Side-chain preferences of a nanobody directed at a LytTR-type domain

The surface covered by the nanobody combined an exposed β-strand, an adjacent helix bearing hydrophobic side chains near the C-terminus, and the N-terminal segment of the target, an HTH LytTR-type domain-containing protein from an unclassified Flavihumibacter. Every structure and every statement about binding below comes from computational prediction, not experiment.

The target sequence was: MDTALVLLCIQRRLHKINVQEILFLKASGRYCTLHTDSKKIKMLLNLGKLSQQLPARHFSRVHRGYLVAWEKIKQITSKWILIGNEKIPLTRGGRKILFQLLSC

The starting nanobody (VHH) sequence was: EVQLVESGGGVVQPGGSLRLSCAASGSLSSFVRLAWYRQAPGKQRELVALILYDGRTKSADSVKGRFTISRVNAKDTVYLQMNSLRPEDTALYYCYMIRYRDGTYYFYWGQGTLVTVSS

The predicted pose of the binder on its target:
Amino acid sequence: MDTALVLLCIQRRLHKINVQEILFLKASGRYCTLHTDSKKIKMLLNLGKLSQQLPARHFSRVHRGYLVAWEKIKQITSKWILIGNEKIPLTRGGRKILFQLLSC
Amino acid sequence: EVQLVESGGGVVQPGGSLRLSCAASGSLSSFVRLAWYRQAPGKQRELVALILYDGRTKSADSVKGRFTISRVNAKDTVYLQMNSLRPEDTALYYCYMIRYRDGTYYFYWGQGTLVTVSS
């Protein structure tokens, strides 16, 4: 699927969301929060199921609680990722996943 | 802080050629990856071609044999030579750089240059 728009089921309603606006998704208990440049959308859906509705080649599960858009990453250090204005914790496993995806 | 500025886009007929340039405001000497991406209207951004720090290049299957990425470090510039252009190559083309310095990877995007292939 090469289109930028995806349909997400949020509280039994469908939302059209431009994949290019998504920065990251964060799990919080039973909810996931989708973060864009301008807003947050809270959804009663687990991170794993939500990630299946997104184009896999653009997103990486860098932490059990975070799915990030690799094209929105500004910096990667040994301990965190800078994306938007947020520092997301980076585990050793998450770092490995990101660098395998970037293949050098 | 590095800034990337693309140029060379424009309108061209099918079968034509263009050369895109990406000027970096800082040195390219510490790059890990240099690349061109493109995004057609309503579509997802996709990789077009890349250069790794060791000089290896890779291209998307859709542009192999037609597009060539290169760099000139003395000018801090990355190029994309586009030949045999097709209407489906119409897109906004972005320069992209990954840089490594002192334990940190930095990621940079240009603002894009528009290529339109139509008669």

Residues are numbered sequentially along each chain, not by an antibody scheme. In the starting model, CDR3 ran alongside target Lys74 to Thr77 and reached Phe99 and Leu102. Arg33 of CDR1 also met Leu102, while framework residues 42 to 44 lay against the target's N-terminus. All substitutions were in the binder, and each round was compared with the parent, the best design up to that point.

The first round, Y106R/F107H in CDR3, ranked far worse. Tyr106 had rested against target Gln75, while Phe107 had covered Ile73 to Ile76 and Leu102 and formed a backbone hydrogen bond with Lys74. The variant could not be placed reliably. More polar side chains may have suited this partly hydrophobic patch poorly, but the two effects could not be separated.

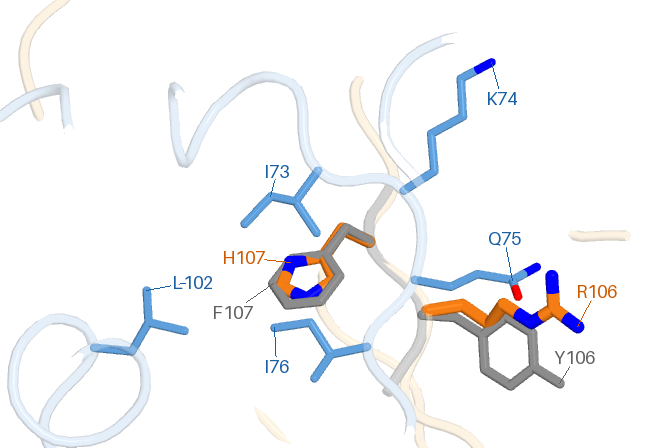
Y106R/F107H overlaid on the parent pose near target Ile73 to Ile76 and Leu102, with old side chains gray, new ones orange and target residues blue. These views use one predicted model apiece and draw its polar contacts as dashes; the text goes by what most predictions agree on, which may be fewer bonds.

F107N, in round 2, gave a large predicted loss. Asn107 kept the backbone bond to target Lys74 but none of the ring's packing, and binder Arg33 no longer lay against Leu102. A polar amide was probably a poor neighbor for the target's isoleucines and leucine.

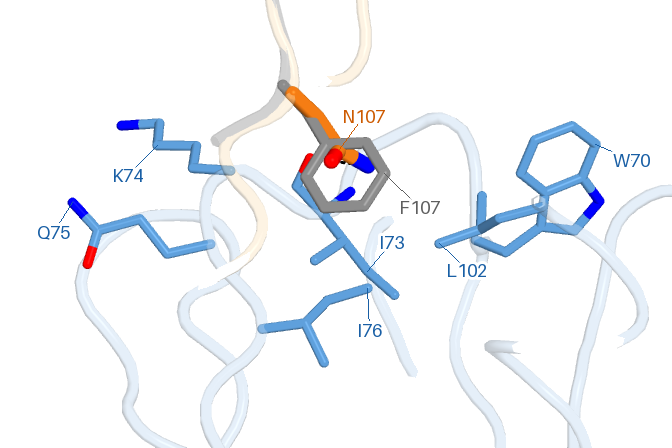
F107N with target Trp70, Ile73 to Ile76 and Leu102.

In round 3, T104Y in CDR3 was strongly disfavored by the calculation. Thr104 had sat against target Thr77, and with tyrosine no dependable complex emerged. The site may have lacked room for a ring.

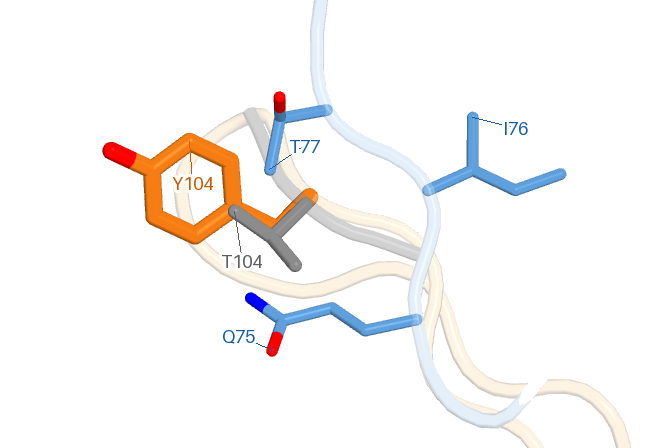
T104Y beside target Gln75, Ile76 and Thr77.

The CDR3 pair G103A/Y105H ranked much worse in round 4. Position 103 only grazed the target before and after. His105 preserved the tyrosine's backbone bond to target Ile76 and its contact with Phe99, and added Leu102, but binder Thr104 lost its contact with Thr77. These modest changes did not account for the size of the loss.

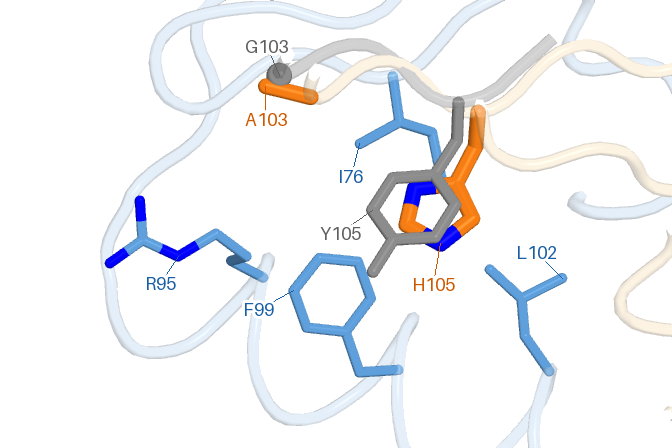
G103A/Y105H with target Ile76, Arg95, Phe99 and Leu102.

Round 5 introduced Y105F/F107G, which was expected to reduce affinity sharply. The pair removed a hydroxyl from the ring facing target Phe99 and the entire side chain facing Ile73 to Ile76. The binding mode became uncertain, possibly because glycine loosened the backbone paired with Lys74.

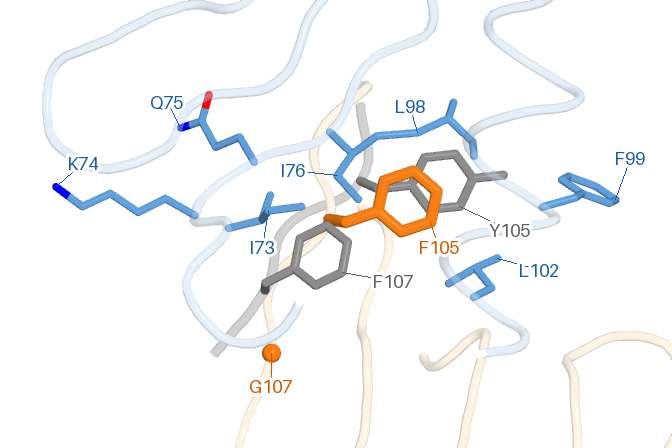
Y105F/F107G with target Ile73 to Ile76, Leu98, Phe99 and Leu102.

A large predicted loss followed R33F/Y105S in round 6. Phenylalanine could not reproduce the hydrogen bond from Arg33 to the backbone of target Leu102, and serine offered little surface to Phe99. Either could have left the variant without a well-defined position on the target.

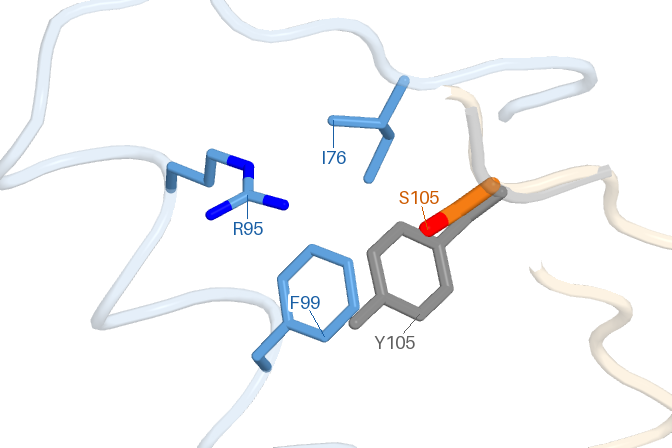
Y105S near target Ile76, Arg95 and Phe99.

In round 7, T57I/F107A ranked better and became the parent. Position 57, in CDR2, made no persistent target contact as either residue. Ala107 gave up the ring's packing but retained the backbone bond to target Lys74, so a large side chain was evidently dispensable there. The contacts did not explain the gain, and neither substitution could be credited alone.

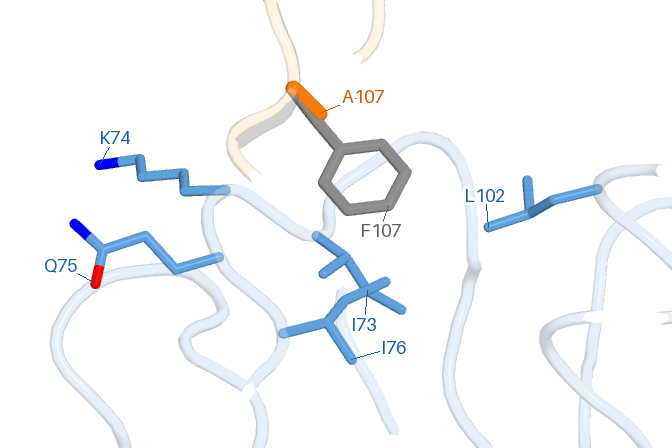
F107A with target Ile73 to Ile76 and Leu102.

Y105R/A107G was heavily disfavored in round 8, and its placement was unreliable. Both positions had been hydrogen-bonded to the target strand, at Ile76 and Lys74. A charge facing target Phe99 and a more flexible backbone at 107 were both plausible causes.

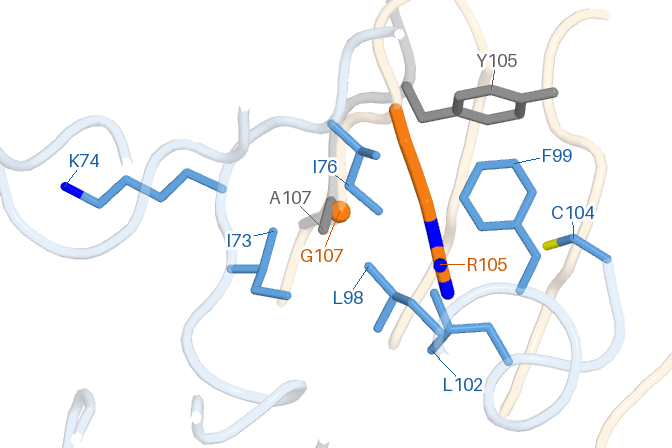
Y105R/A107G overlaid on the parent pose near target Ile73, Lys74, Ile76, Leu98, Phe99, Leu102 and Cys104.

Round 9, T104W, ranked far below the parent. Threonine had contacted target Gln75 and Thr77 in this background, whereas tryptophan yielded no trustworthy arrangement. As with tyrosine, bulk was the likely difficulty.

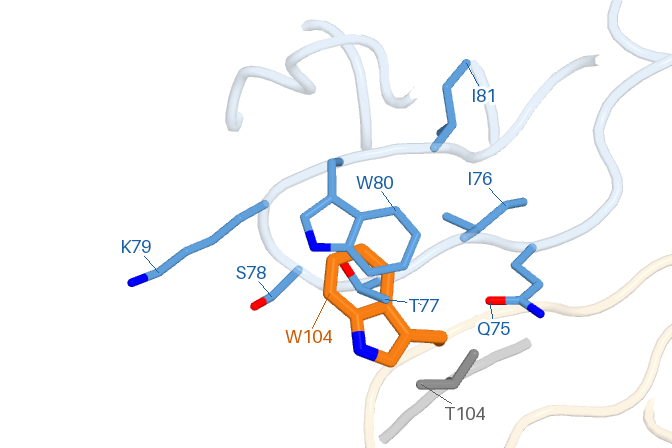
T104W overlaid on the parent pose beside target Gln75 to Ile81.

T104I/A107Q produced a predicted loss in round 10. Isoleucine, β-branched like threonine, maintained contact with target Gln75 and Thr77. Gln107 kept the Lys74 bond and added hydrogen bonds to the backbone of Trp70 and Ile73. The binder shifted, and its Arg45 gained a salt bridge to target Glu71, but Gly42 and Gln44 lost their backbone bonds to Ala4 and Asp2. The new polar contacts apparently did not compensate for this weaker hold on the N-terminus.

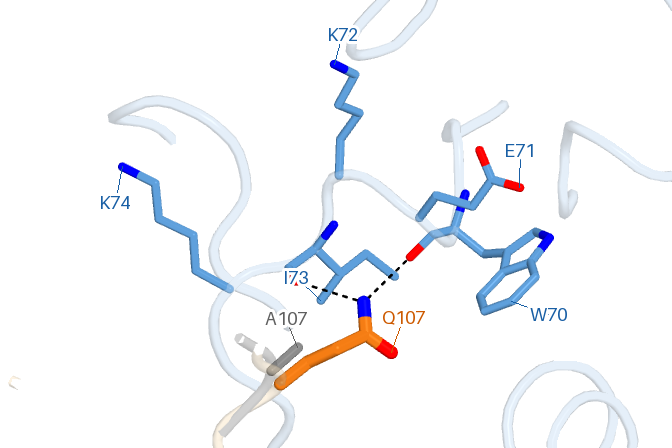
A107Q with target Trp70 to Lys74.

In round 11, K58H/Y106N was expected to reduce affinity greatly. Lys58 of CDR2 had only brushed target Ser103, while Tyr106 had lain against Gln75. No convincing complex was obtained; losing the ring may have mattered, but so may losing the lysine.

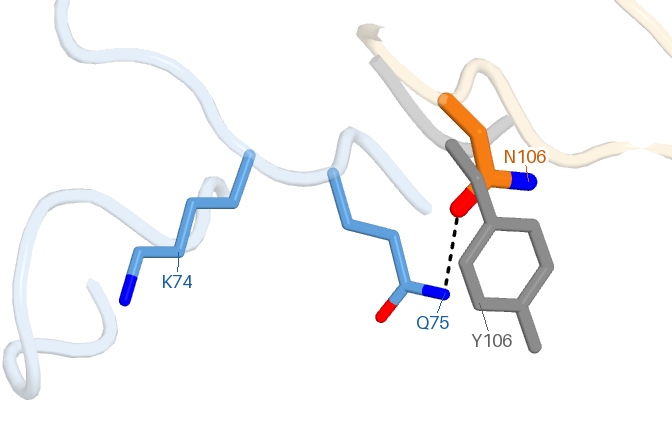
Y106N beside target Lys74 and Gln75.

I98V, in CDR3, was favored by the calculation in round 12 and was carried forward. Valine still contacted target Leu102, despite being one carbon smaller. Binder Arg33 gained hydrogen bonds to the backbone of Leu101 and Cys104, and binder Tyr37 gained one to Glu71. Packing of binder Tyr37 and Tyr96 against target Trp70, and of Gln44 against target His58, was lost. The smaller side chain may have let the target's C-terminal end settle closer to Arg33.

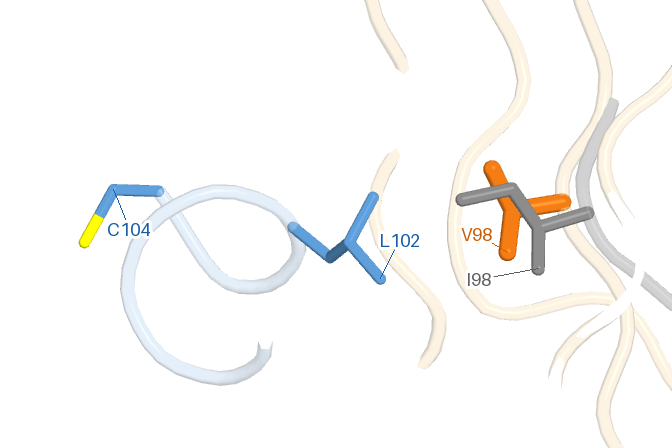
I98V with target Leu102 and Cys104.

G103A alone left the ranking essentially unchanged in round 13, and the parent was kept. Like glycine, alanine only skimmed target Ile76 to Ser78. This pointed toward Y105H as the liability in round 4, although the parent had since changed.

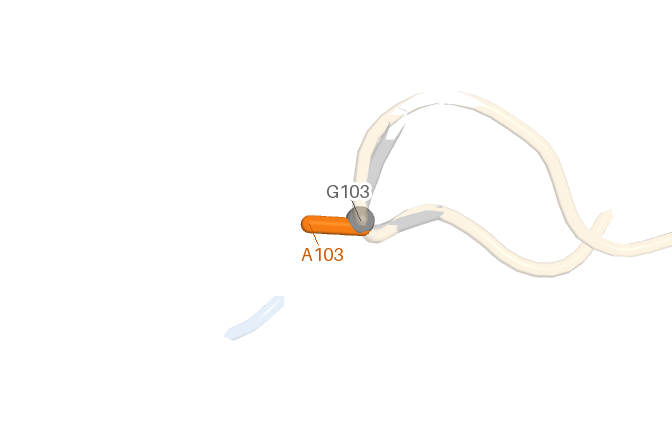
G103A, with no target residue near enough to be drawn.

Round 14 brought a large predicted loss with R33K/Y106L, whose position on the target was unresolved. Lysine kept the charge at 33 but lacked the guanidinium group that had bridged the backbone of target Leu101, Leu102 and Cys104. Leucine replaced the ring against Gln75, so the cause remained ambiguous.

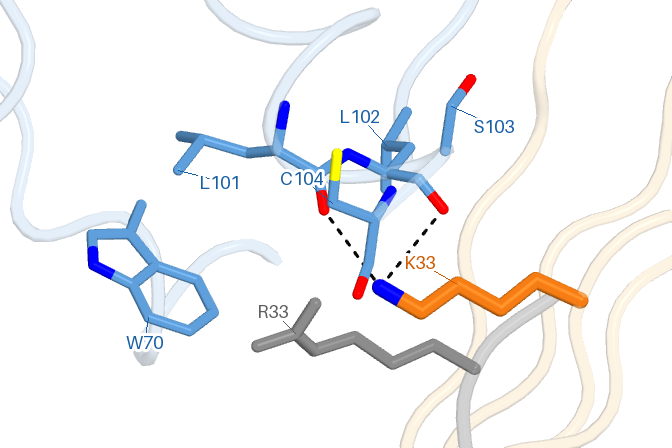
R33K with target Trp70 and Leu101 to Cys104.

K58D ranked far worse in round 15. Binder Lys58 now lay against Cys104, the last residue of the target chain, and aspartate gave no reliable binding mode. A short acidic side chain might have forfeited this contact and been repelled by the terminal carboxylate.

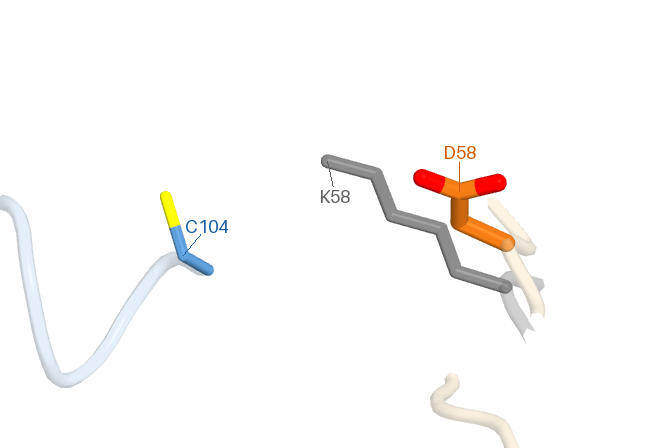
K58D beside target Cys104.

The calculation strongly disfavored V98L/Y105E in round 16. Val98 had touched target Leu102, and Tyr105 had covered Ile76, Phe99 and Leu102. The variant could not be positioned with confidence, perhaps because leucine crowded the site or glutamate brought a charge onto a hydrophobic surface.

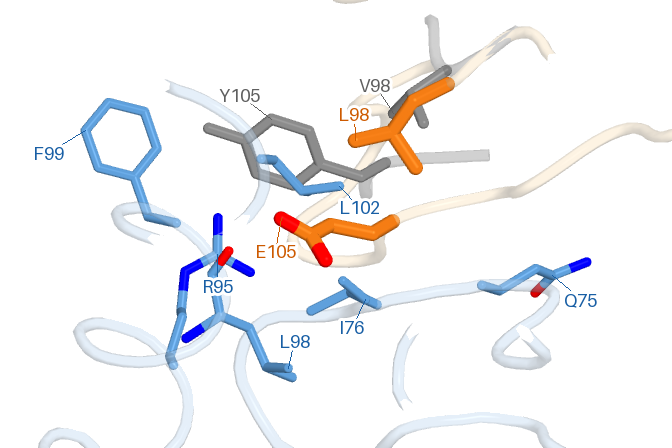
V98L/Y105E overlaid on the parent pose near target Gln75, Ile76, Arg95, Leu98, Phe99 and Leu102.

G103Y, in round 17, was approximately neutral in the calculation and was not retained. Tyrosine made the same glancing contacts as glycine with target Ile76 to Ser78 and Arg95, suggesting that this position faced mostly solvent.

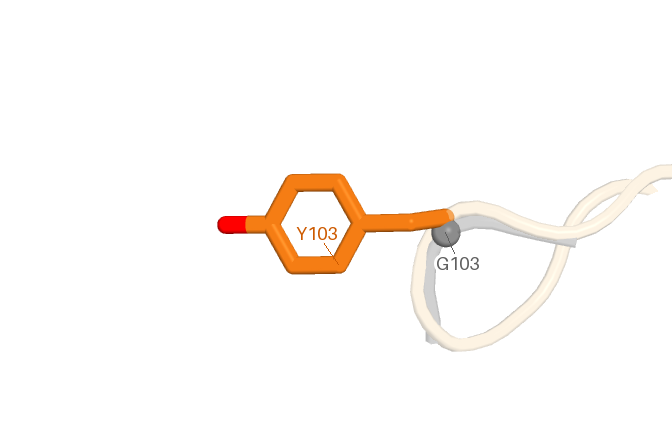
G103Y, with no target residue within drawing range.

In round 18, R33L/A107L ranked about level with the parent, which was kept. Leu33 gave up the arginine's hydrogen bonds and rested against target Ser103. Leu107 retained the Lys74 bond and packed against Ile73, Lys74, Ile76 and Leu102. As the binder shifted, its Tyr37 exchanged target Glu71 for Leu101 and Ser103, Gln44 bonded to the backbone of target Arg57, and Gly42 lost Ala4. Gains and losses seemed to balance, so Arg33 was replaceable in this combination.

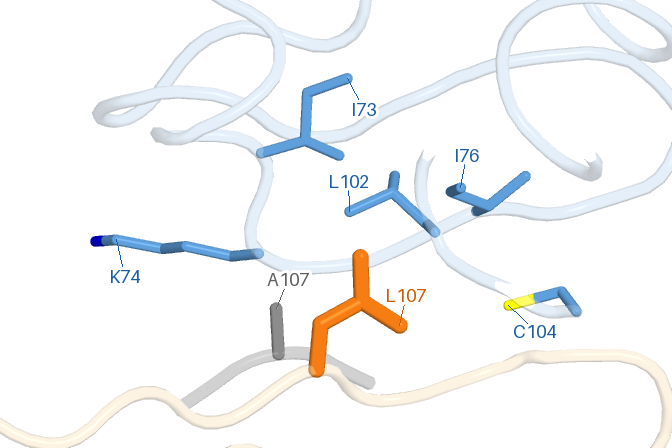
A107L with target Ile73, Lys74, Ile76, Leu102 and Cys104.

The best design was therefore that of round 12, carrying T57I/I98V/F107A. It ranked far better than the starting nanobody, and its interface was predicted with confidence.

Its sequence was: EVQLVESGGGVVQPGGSLRLSCAASGSLSSFVRLAWYRQAPGKQRELVALILYDGRIKSADSVKGRFTISRVNAKDTVYLQMNSLRPEDTALYYCYMVRYRDGTYYAYWGQGTLVTVSS

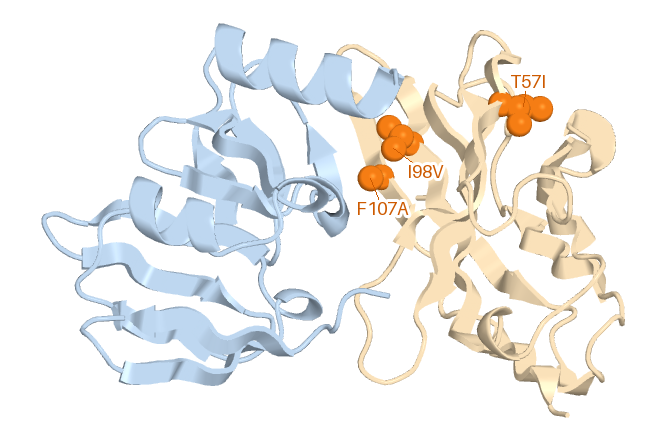
The whole final complex, with the target pale blue, the binder pale orange and the side chains that differ from the start as orange spheres.

Overall, the predictions favored a binder whose CDR3 paired through the backbone of positions 105 and 107 with target Ile76 and Lys74, and whose framework residues 42 to 44 held the target's N-terminus. The hydrophobic patch around target Phe99 and Leu102 was best served by Tyr105 and a compact valine at 98. At the target's C-terminal end, binder Arg33 supplied hydrogen bonds and Lys58 lay against Cys104. Position 107 accepted nonpolar residues, with alanine in the best design, while 104 favored threonine over large rings and 103 was permissive.

The calculations argued against aromatic residues at binder position 104, aspartate at 58 and asparagine at 107. Other polar residues or glycine at 107, and every replacement of Tyr105 or Tyr106, also ranked worse, but these were tested only in pairs and are less certain things to avoid.